# Shaping a nanobody against a Blautia YCII-related domain-containing protein

Target, a YCII-related domain-containing protein from Blautia: MKYVLIFSDGESIEAETCETRKEAHEKMVKSYEKYYPEDQNETWADMSYLGEESALLYLNGDGTCCWSIYAV

Starting nanobody: QVQLQESGGGLVQAGGSLRLSCAASAALSDNYMYGWYRQAPGKERAAAAAADFNGETRAADSVKGRFTISRDNAKNTVYLQMNSLKPEDTAVYYCAAFDFFGPSLDYWGQGTQVTVSS

The site lies mainly on the target's β-strands, where Ile6, Ile13, Leu56, Tyr58 and Cys66 offer largely nonpolar surface among the small polar Ser8, Ser54 and Thr64. The target also contributes Met47 from a helix, and Tyr49 and several acidic residues from loops. The nanobody engages this surface through CDR2, CDR3 and part of its framework. Residues are numbered sequentially along each chain, without an antibody numbering scheme.

All structures and binding effects described here are computed predictions, and none has been measured. Each variant is compared with its parent sequence, the best design up to that point.

## F53P/G102R/S104R

The binder's Phe53, in CDR2, rests against target Ser68 and Tyr70, while its CDR3 residues Gly102 and Ser104 make no lasting contact. F53P/G102R/S104R is a predicted loss for binding, and the parent sequence stays.

No reliable complex emerges. Removing an aromatic contact and adding two bulky cations could each matter, but their effects cannot be separated.

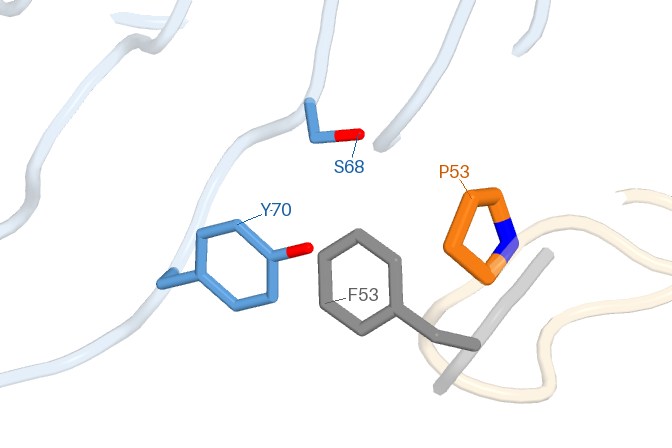
F53P beside target Ser68 and Tyr70, with the old side chain in gray, the new one in orange and target residues in blue. In every panel, a dashed line is a polar contact in that particular model; the text counts only contacts that most of the models share.

## M33F/F98Y/D106N

Binder Phe98 lies on target Leu56, Tyr58 and Cys66. Binder Met33 grazes target Tyr49, Ser54, Ala55 and Trp67, and binder Asp106 just reaches target Thr64. The predicted outcome is a loss of affinity, so the mutations are dropped.

The variant's placement is uncertain. Extra bulk at position 33 or a hydroxyl at 98 might fit poorly on this largely nonpolar surface.

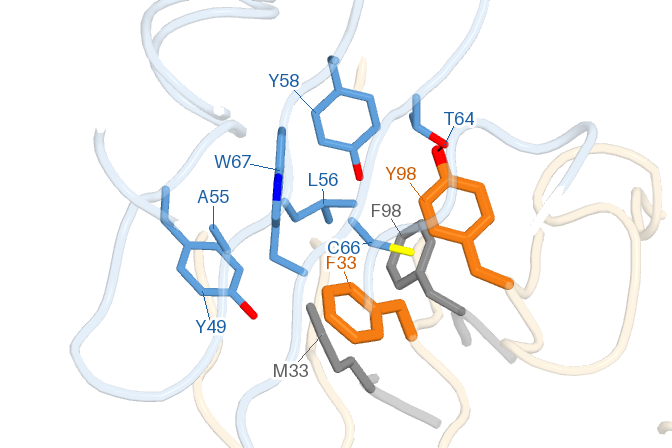
F98Y and M33F among target residues including Tyr49, Leu56, Tyr58 and Cys66.

## F98L/G102R/P103A

These CDR3 mutations replace Phe98, on target Leu56, Tyr58 and Cys66, along with Gly102 and Pro103, which have no steady partners. With them, the nanobody is expected to bind more avidly, and the variant becomes the parent sequence.

The binder shifts. Its Leu98 retains target Leu56, its Arg102 brushes target Ser8 and Gly10, and its Ala103 settles against target Asp9 and Thr64, with a backbone hydrogen bond to the latter. Replacing proline frees the backbone and restores an amide hydrogen, which plausibly helps the loop seat itself, although no mutation is tested alone.

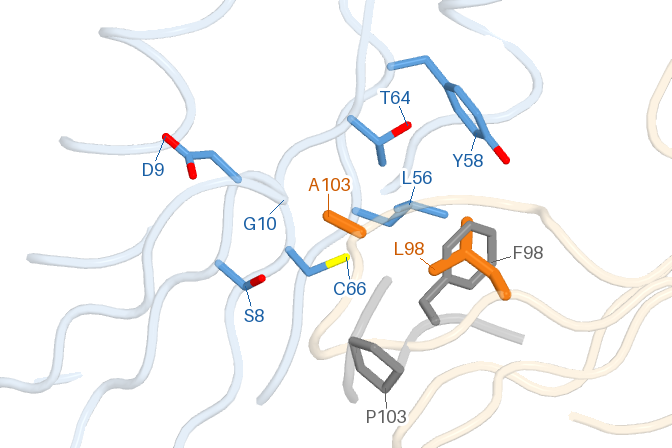
F98L and P103A with target residues including Asp9, Leu56, Tyr58 and Thr64.

## F53S/A103Y

Binder Phe53 now contacts target Ser54 and Cys66, and its backbone hydrogen-bonds to target Tyr49. Binder Ala103 sits on target Asp9 and Thr64. Against F53S/A103Y, the parent sequence remains by far the better predicted binder.

No dependable binding mode is found. Tyrosine may be too large for alanine's niche, while serine gives up an aromatic surface.

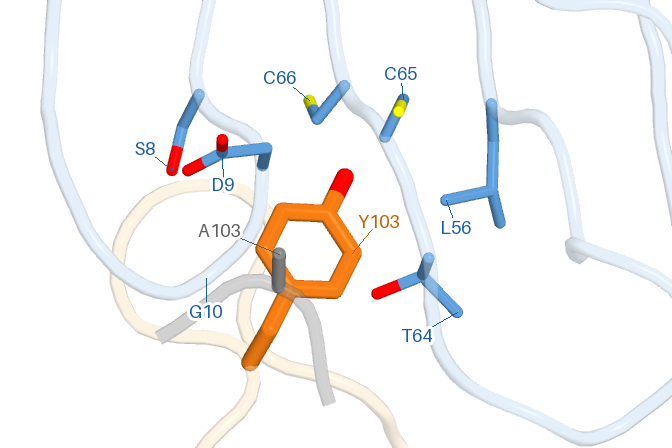
A103Y amid target residues including Ser8, Asp9, Thr64 and Cys66.

## D52S/R58L

Asp52 and Arg58 of the binder's CDR2 both lean on target Tyr49. Under D52S/R58L, computed affinity goes down, and the parent sequence is kept.

Binder Leu58 contacts target Tyr49 and Gly51, but binder Ser52 only skims target Ser54. The backbone bond from binder Phe53 to target Tyr49 disappears, as does the packing of binder Met33 on target Leu56. Contacts gained elsewhere apparently do not compensate.

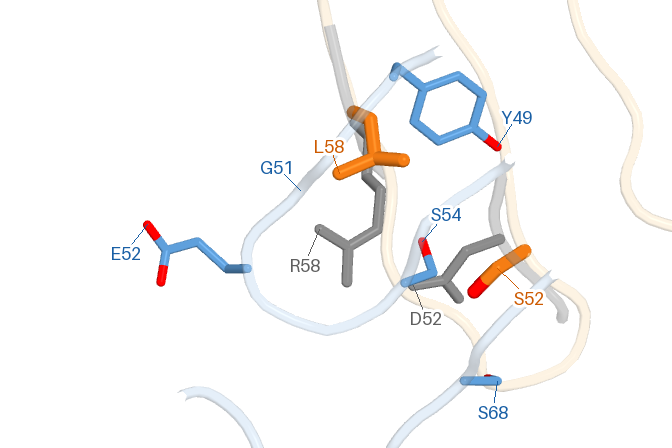
R58L and D52S near target Tyr49, Gly51 and Ser54, with the parent binder laid onto the new pose.

## D52N/A103G

Binder Asp52 touches target Tyr49, and binder Ala103 meets target Asp9 and Thr64. Neutralizing the first and trimming the second is a large predicted loss for binding, and neither mutation is retained.

The complex cannot be modelled with confidence. Glycine removes a methyl group and loosens the backbone, which may unseat CDR3, though the lost charge could also contribute.

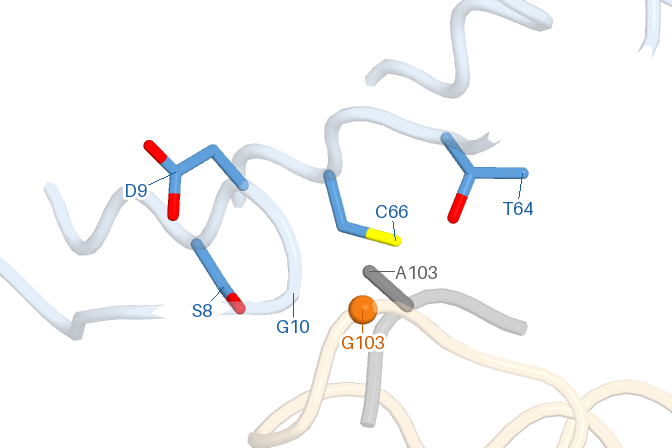
A103G beside target Ser8, Asp9, Gly10, Thr64 and Cys66.

## N54I/A103L

Binder Asn54 lies against target Glu53 and hydrogen-bonds to target Ser54, while binder Ala103 adjoins target Asp9 and Thr64. For N54I/A103L, the prediction is a steep loss of affinity, leaving the parent sequence in place.

Again there is no trustworthy structure. Setbacks with tyrosine, glycine and leucine suggest a narrow size preference at position 103, although each comes with a second mutation.

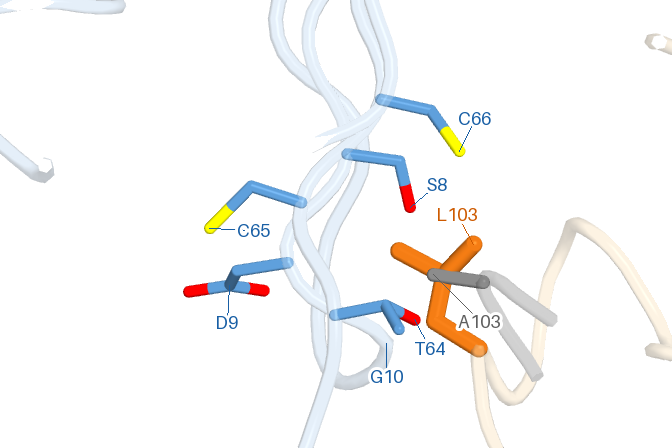
A103L with target residues including Asp9, Thr64, Cys65 and Cys66.

## S29G/N54S/R58H

In the binder, Ser29 of CDR1 has no stable contact, Asn54 engages target Glu53 and Ser54, and Arg58 lies on target Tyr49. With S29G/N54S/R58H, the nanobody is predicted to bind less avidly, so the variant is set aside.

The new serine hydrogen-bonds to target Glu53, and the histidine keeps target Tyr49. However, that tyrosine loses its packing with binder Asp52 and its backbone bond with binder Phe53, which may account for the decline.

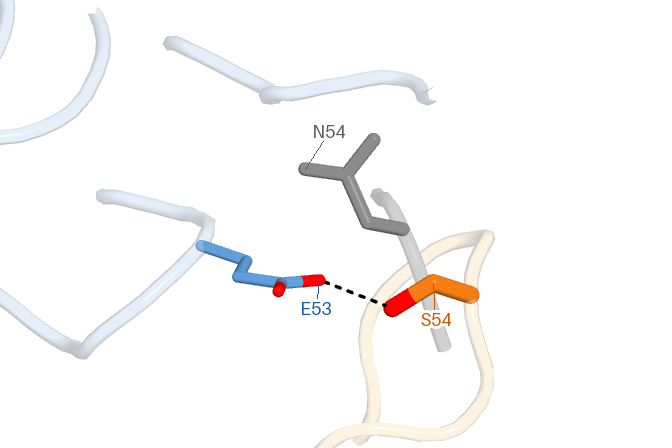
N54S next to target Glu53, with the parent binder superimposed on the new pose.

## D52N/L98T/F101V

Binder Asp52 and Leu98 contact target Tyr49 and Leu56, respectively. Binder Phe101 covers target Ile13 and makes a backbone hydrogen bond to target Ser8. The parent sequence is predicted to outperform D52N/L98T/F101V by a wide margin and is retained.

The variant finds no well-defined orientation. Threonine and valine are shorter, β-branched residues that may fail to reach the target's hydrophobic side chains, and the role of D52N remains unresolved.

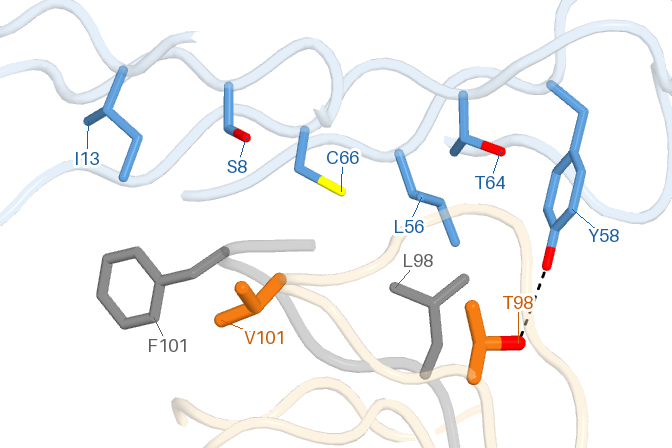
F101V and L98T with target residues including Ser8, Ile13, Leu56 and Tyr58.

## M33E/N54G

Met33, in the binder's CDR1, rests on target Leu56, and binder Asn54 engages target Glu53 and Ser54. Under M33E/N54G, predicted affinity goes up, and both mutations enter the parent sequence.

Binder Glu33 only grazes target Leu56 and Tyr58, and binder Gly54 has no steady partner, so local contacts do not explain the gain. The benefit may come from repositioning: framework Tyr37 leaves target Met47 for Trp44 and hydrogen-bonds to target Tyr58, while framework Ala47 also reaches that tryptophan.

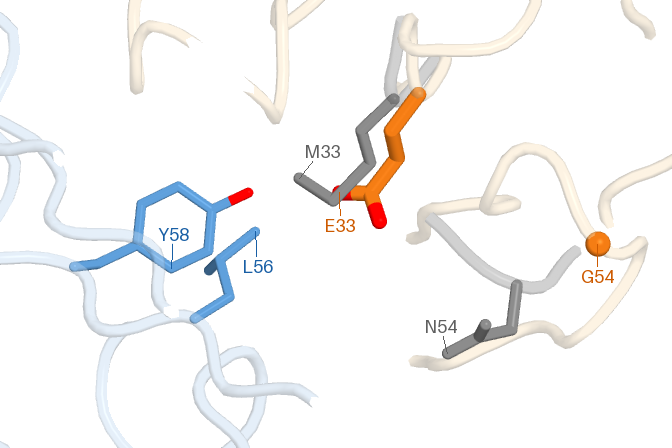
N54G and M33E with target Leu56 and Tyr58, the parent binder being laid onto the new pose.

## F100Y/R102Y

Binder Phe100 spreads over target Ser54, Ala55, Leu56 and Cys66, and binder Arg102 shares a main-chain hydrogen bond with target Gly10. F100Y/R102Y is a major loss for modelled binding and is not carried forward.

Binder Tyr102 preserves that bond and adds target Ile13, but binder Tyr100 holds only target Leu56, and binder Ala103 loses target Thor64. The added hydroxyl at position 100 may keep the ring from lying as closely against the strands.

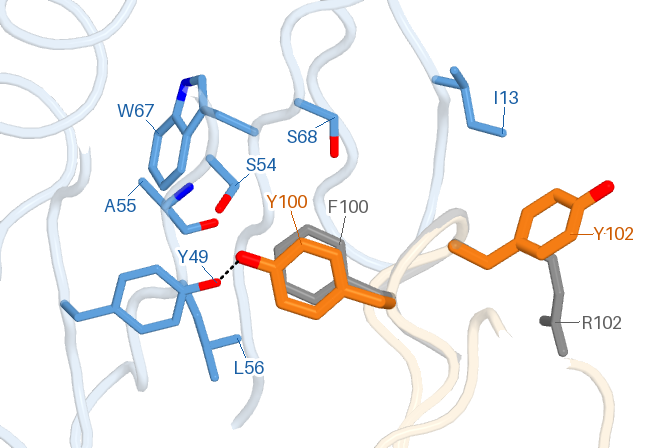
F100Y and R102Y among target residues including Ile13, Ser54, Ala55 and Leu56.

## R102G/L105F

Binder Arg102 bonds through its backbone to target Gly10, while binder Leu105 lightly touches target Thor64. The computed outcome of R102G/L105F is a large loss of affinity, so the parent sequence stands.

Glycine keeps the backbone bond, and binder Phe105 and Glu33 both engage target Tyr58. Yet binder Phe100 loses target Ser54, and binder Ala103 loses target Cys65 and Cys66. A looser loop or a bulkier neighbor may draw CDR3 away from its closest packing.

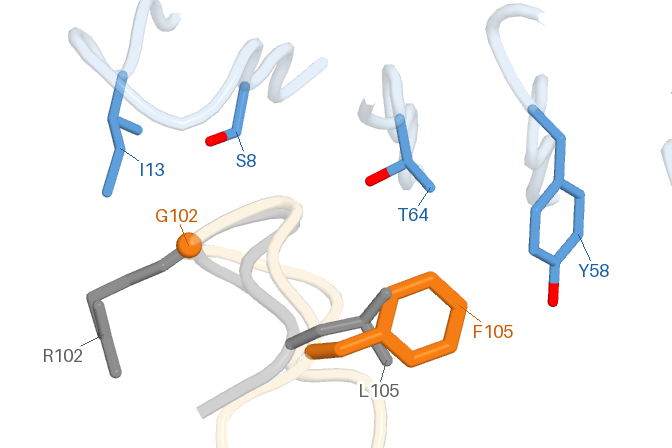
R102G and L105F with target Ser8, Ile13, Tyr58 and Thr64.

## R58Y/R102N

Binder Arg58 lies on target Tyr49 and hydrogen-bonds to the backbone of target Met47, while binder Arg102 pairs with target Gly10. With R58Y/R102N, the nanobody is expected to bind less avidly, and both arginines stay.

The new tyrosine spans target Tyr49, Leu50 and Gly51, but the asparagine scarcely reaches target Gly10. The binder moves, separating its Tyr37 from target Trp44 and Tyr58. Broader packing at one spot seems not to repay these losses.

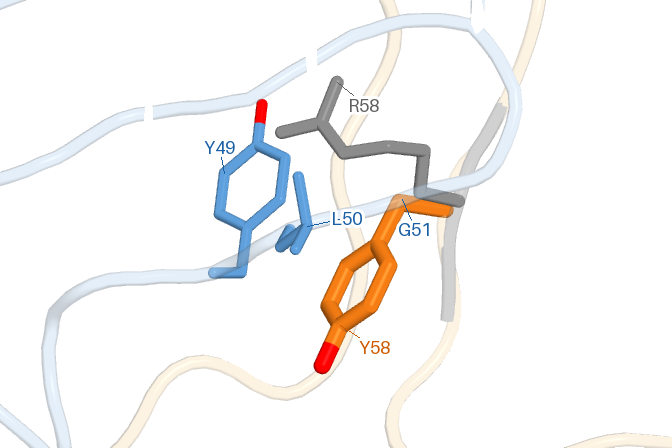
R58Y by target Tyr49, Leu50 and Gly51, with the parent binder overlaid on the new pose.

## L98Y/F101I/A103G

Within CDR3, Leu98 contacts target Leu56 and Thr64, Phe101 covers target Ile6 and Ile13, and Ala103 nestles among target Ser8, Asp9 and Thr64 through Cys66. Against L98Y/F101I/A103G, the parent sequence remains much the stronger predicted binder.

No convincing complex results. Crowding at 98, a lost ring at 101 and added flexibility at 103 are all plausible causes.

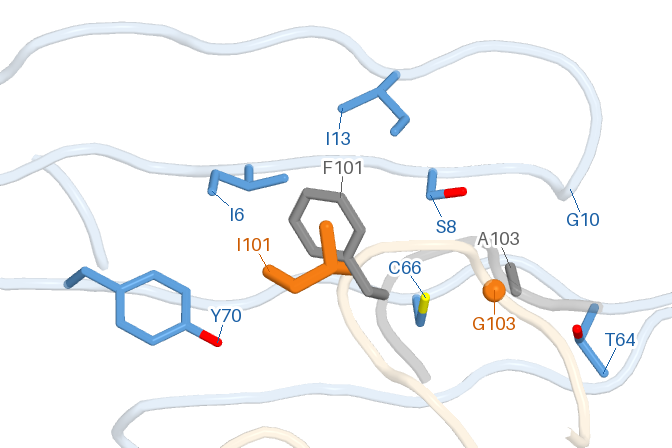
A103G and F101I with target residues including Ile6, Ser8, Ile13 and Thr64.

## F53P/R58H

Binder Phe53 now has no persistent contact, while binder Arg58 engages target Met47 and Tyr49. Under F53P/R58H, modelled affinity rises, and the variant becomes the parent sequence.

Binder Pro53 brushes target Ser54, and binder His58 rests on target Tyr49. As the nanobody shifts, its Glu33 and Asp52 also gather around that tyrosine, with Glu33 forming a hydrogen bond. This arrangement may outweigh the lost packing on target Trp44 and backbone bond to target Gly10. Both mutations appear earlier in less favorable variants, so their value probably depends on the surrounding sequence and pose.

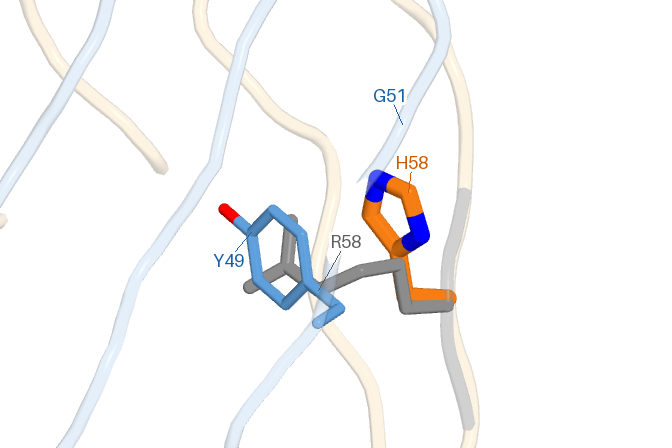
R58H near target Tyr49 and Gly51, with the parent binder laid onto the new pose.

## F100L/R102W/A103P

Binder Phe100 covers target Ser54, Ala55, Cys66 and Trp67. Binder Arg102 skims target Ser8 and Gly10, and binder Ala103 abuts target Ser8 and Thr64. F100L/R102W/A103P is a severe predicted loss for binding, and the parent sequence is unchanged.

The binding geometry is unresolved. Leucine may not replace the flat ring, while tryptophan and proline could crowd and constrain the loop.

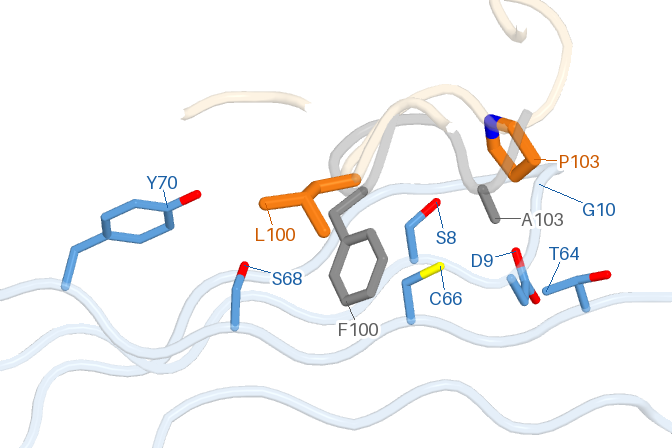
F100L and A103P near target residues including Ser8, Thr64 and Cys66, with the variant laid onto the parent's pose.

## The resulting design and what the target favors

The best design combines M33E/F53P/N54G/R58H/F98L/G102R/P103A. It is predicted to bind far better than the starting nanobody, with a confidently modelled interface.

Final sequence: QVQLQESGGGLVQAGGSLRLSCAASAALSDNYEYGWYRQAPGKERAAAAAADPGGETHAADSVKGRFTISRDNAKNTVYLQMNSLKPEDTAVYYCAALDFFRASLDYWGQGTQVTVSS

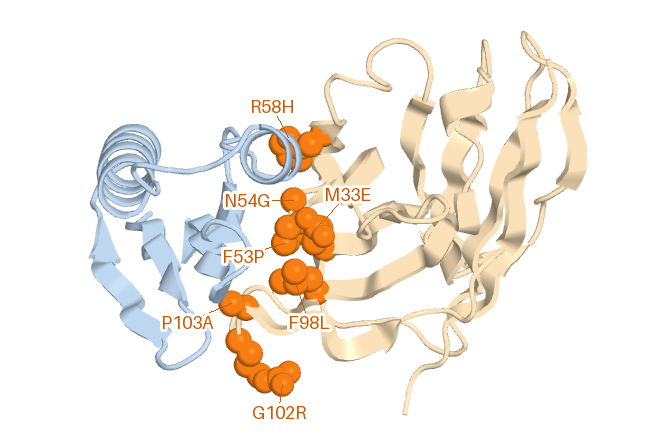
The whole final complex, with the target in pale blue, the binder in pale orange and side chains that differ from the start as orange spheres.

The predictions favor a hydrophobic CDR3 fitted closely to the target's strands. This means leucine at binder position 98 on target Leu56, phenylalanine at 100 over target Ser54, Ala55, Cys66 and Trp67, and phenylalanine at 101 on target Ile6, Ile13 and Tyr70, its backbone bonded to target Ser8. At binder position 103, alanine suits the space beside target Ser8 and Thr64.

Around target Tyr49, they favor polar side chains that can also pack: binder Glu33, Asp52 and His58, accompanied by Pro53 and Gly54 in CDR2. Framework Tyr37 lays its ring on target Met47 and hydrogen-bonds to target Tyr58.

The predictions disfavor variants that replace either CDR3 phenylalanine, put a hydroxyl at binder position 98, substitute binder Asp52, or enlarge, trim or rigidify binder Ala103. Added aromatic contacts also appear unhelpful when they displace existing packing. Because every variant carries several mutations, these preferences are inferences from combinations.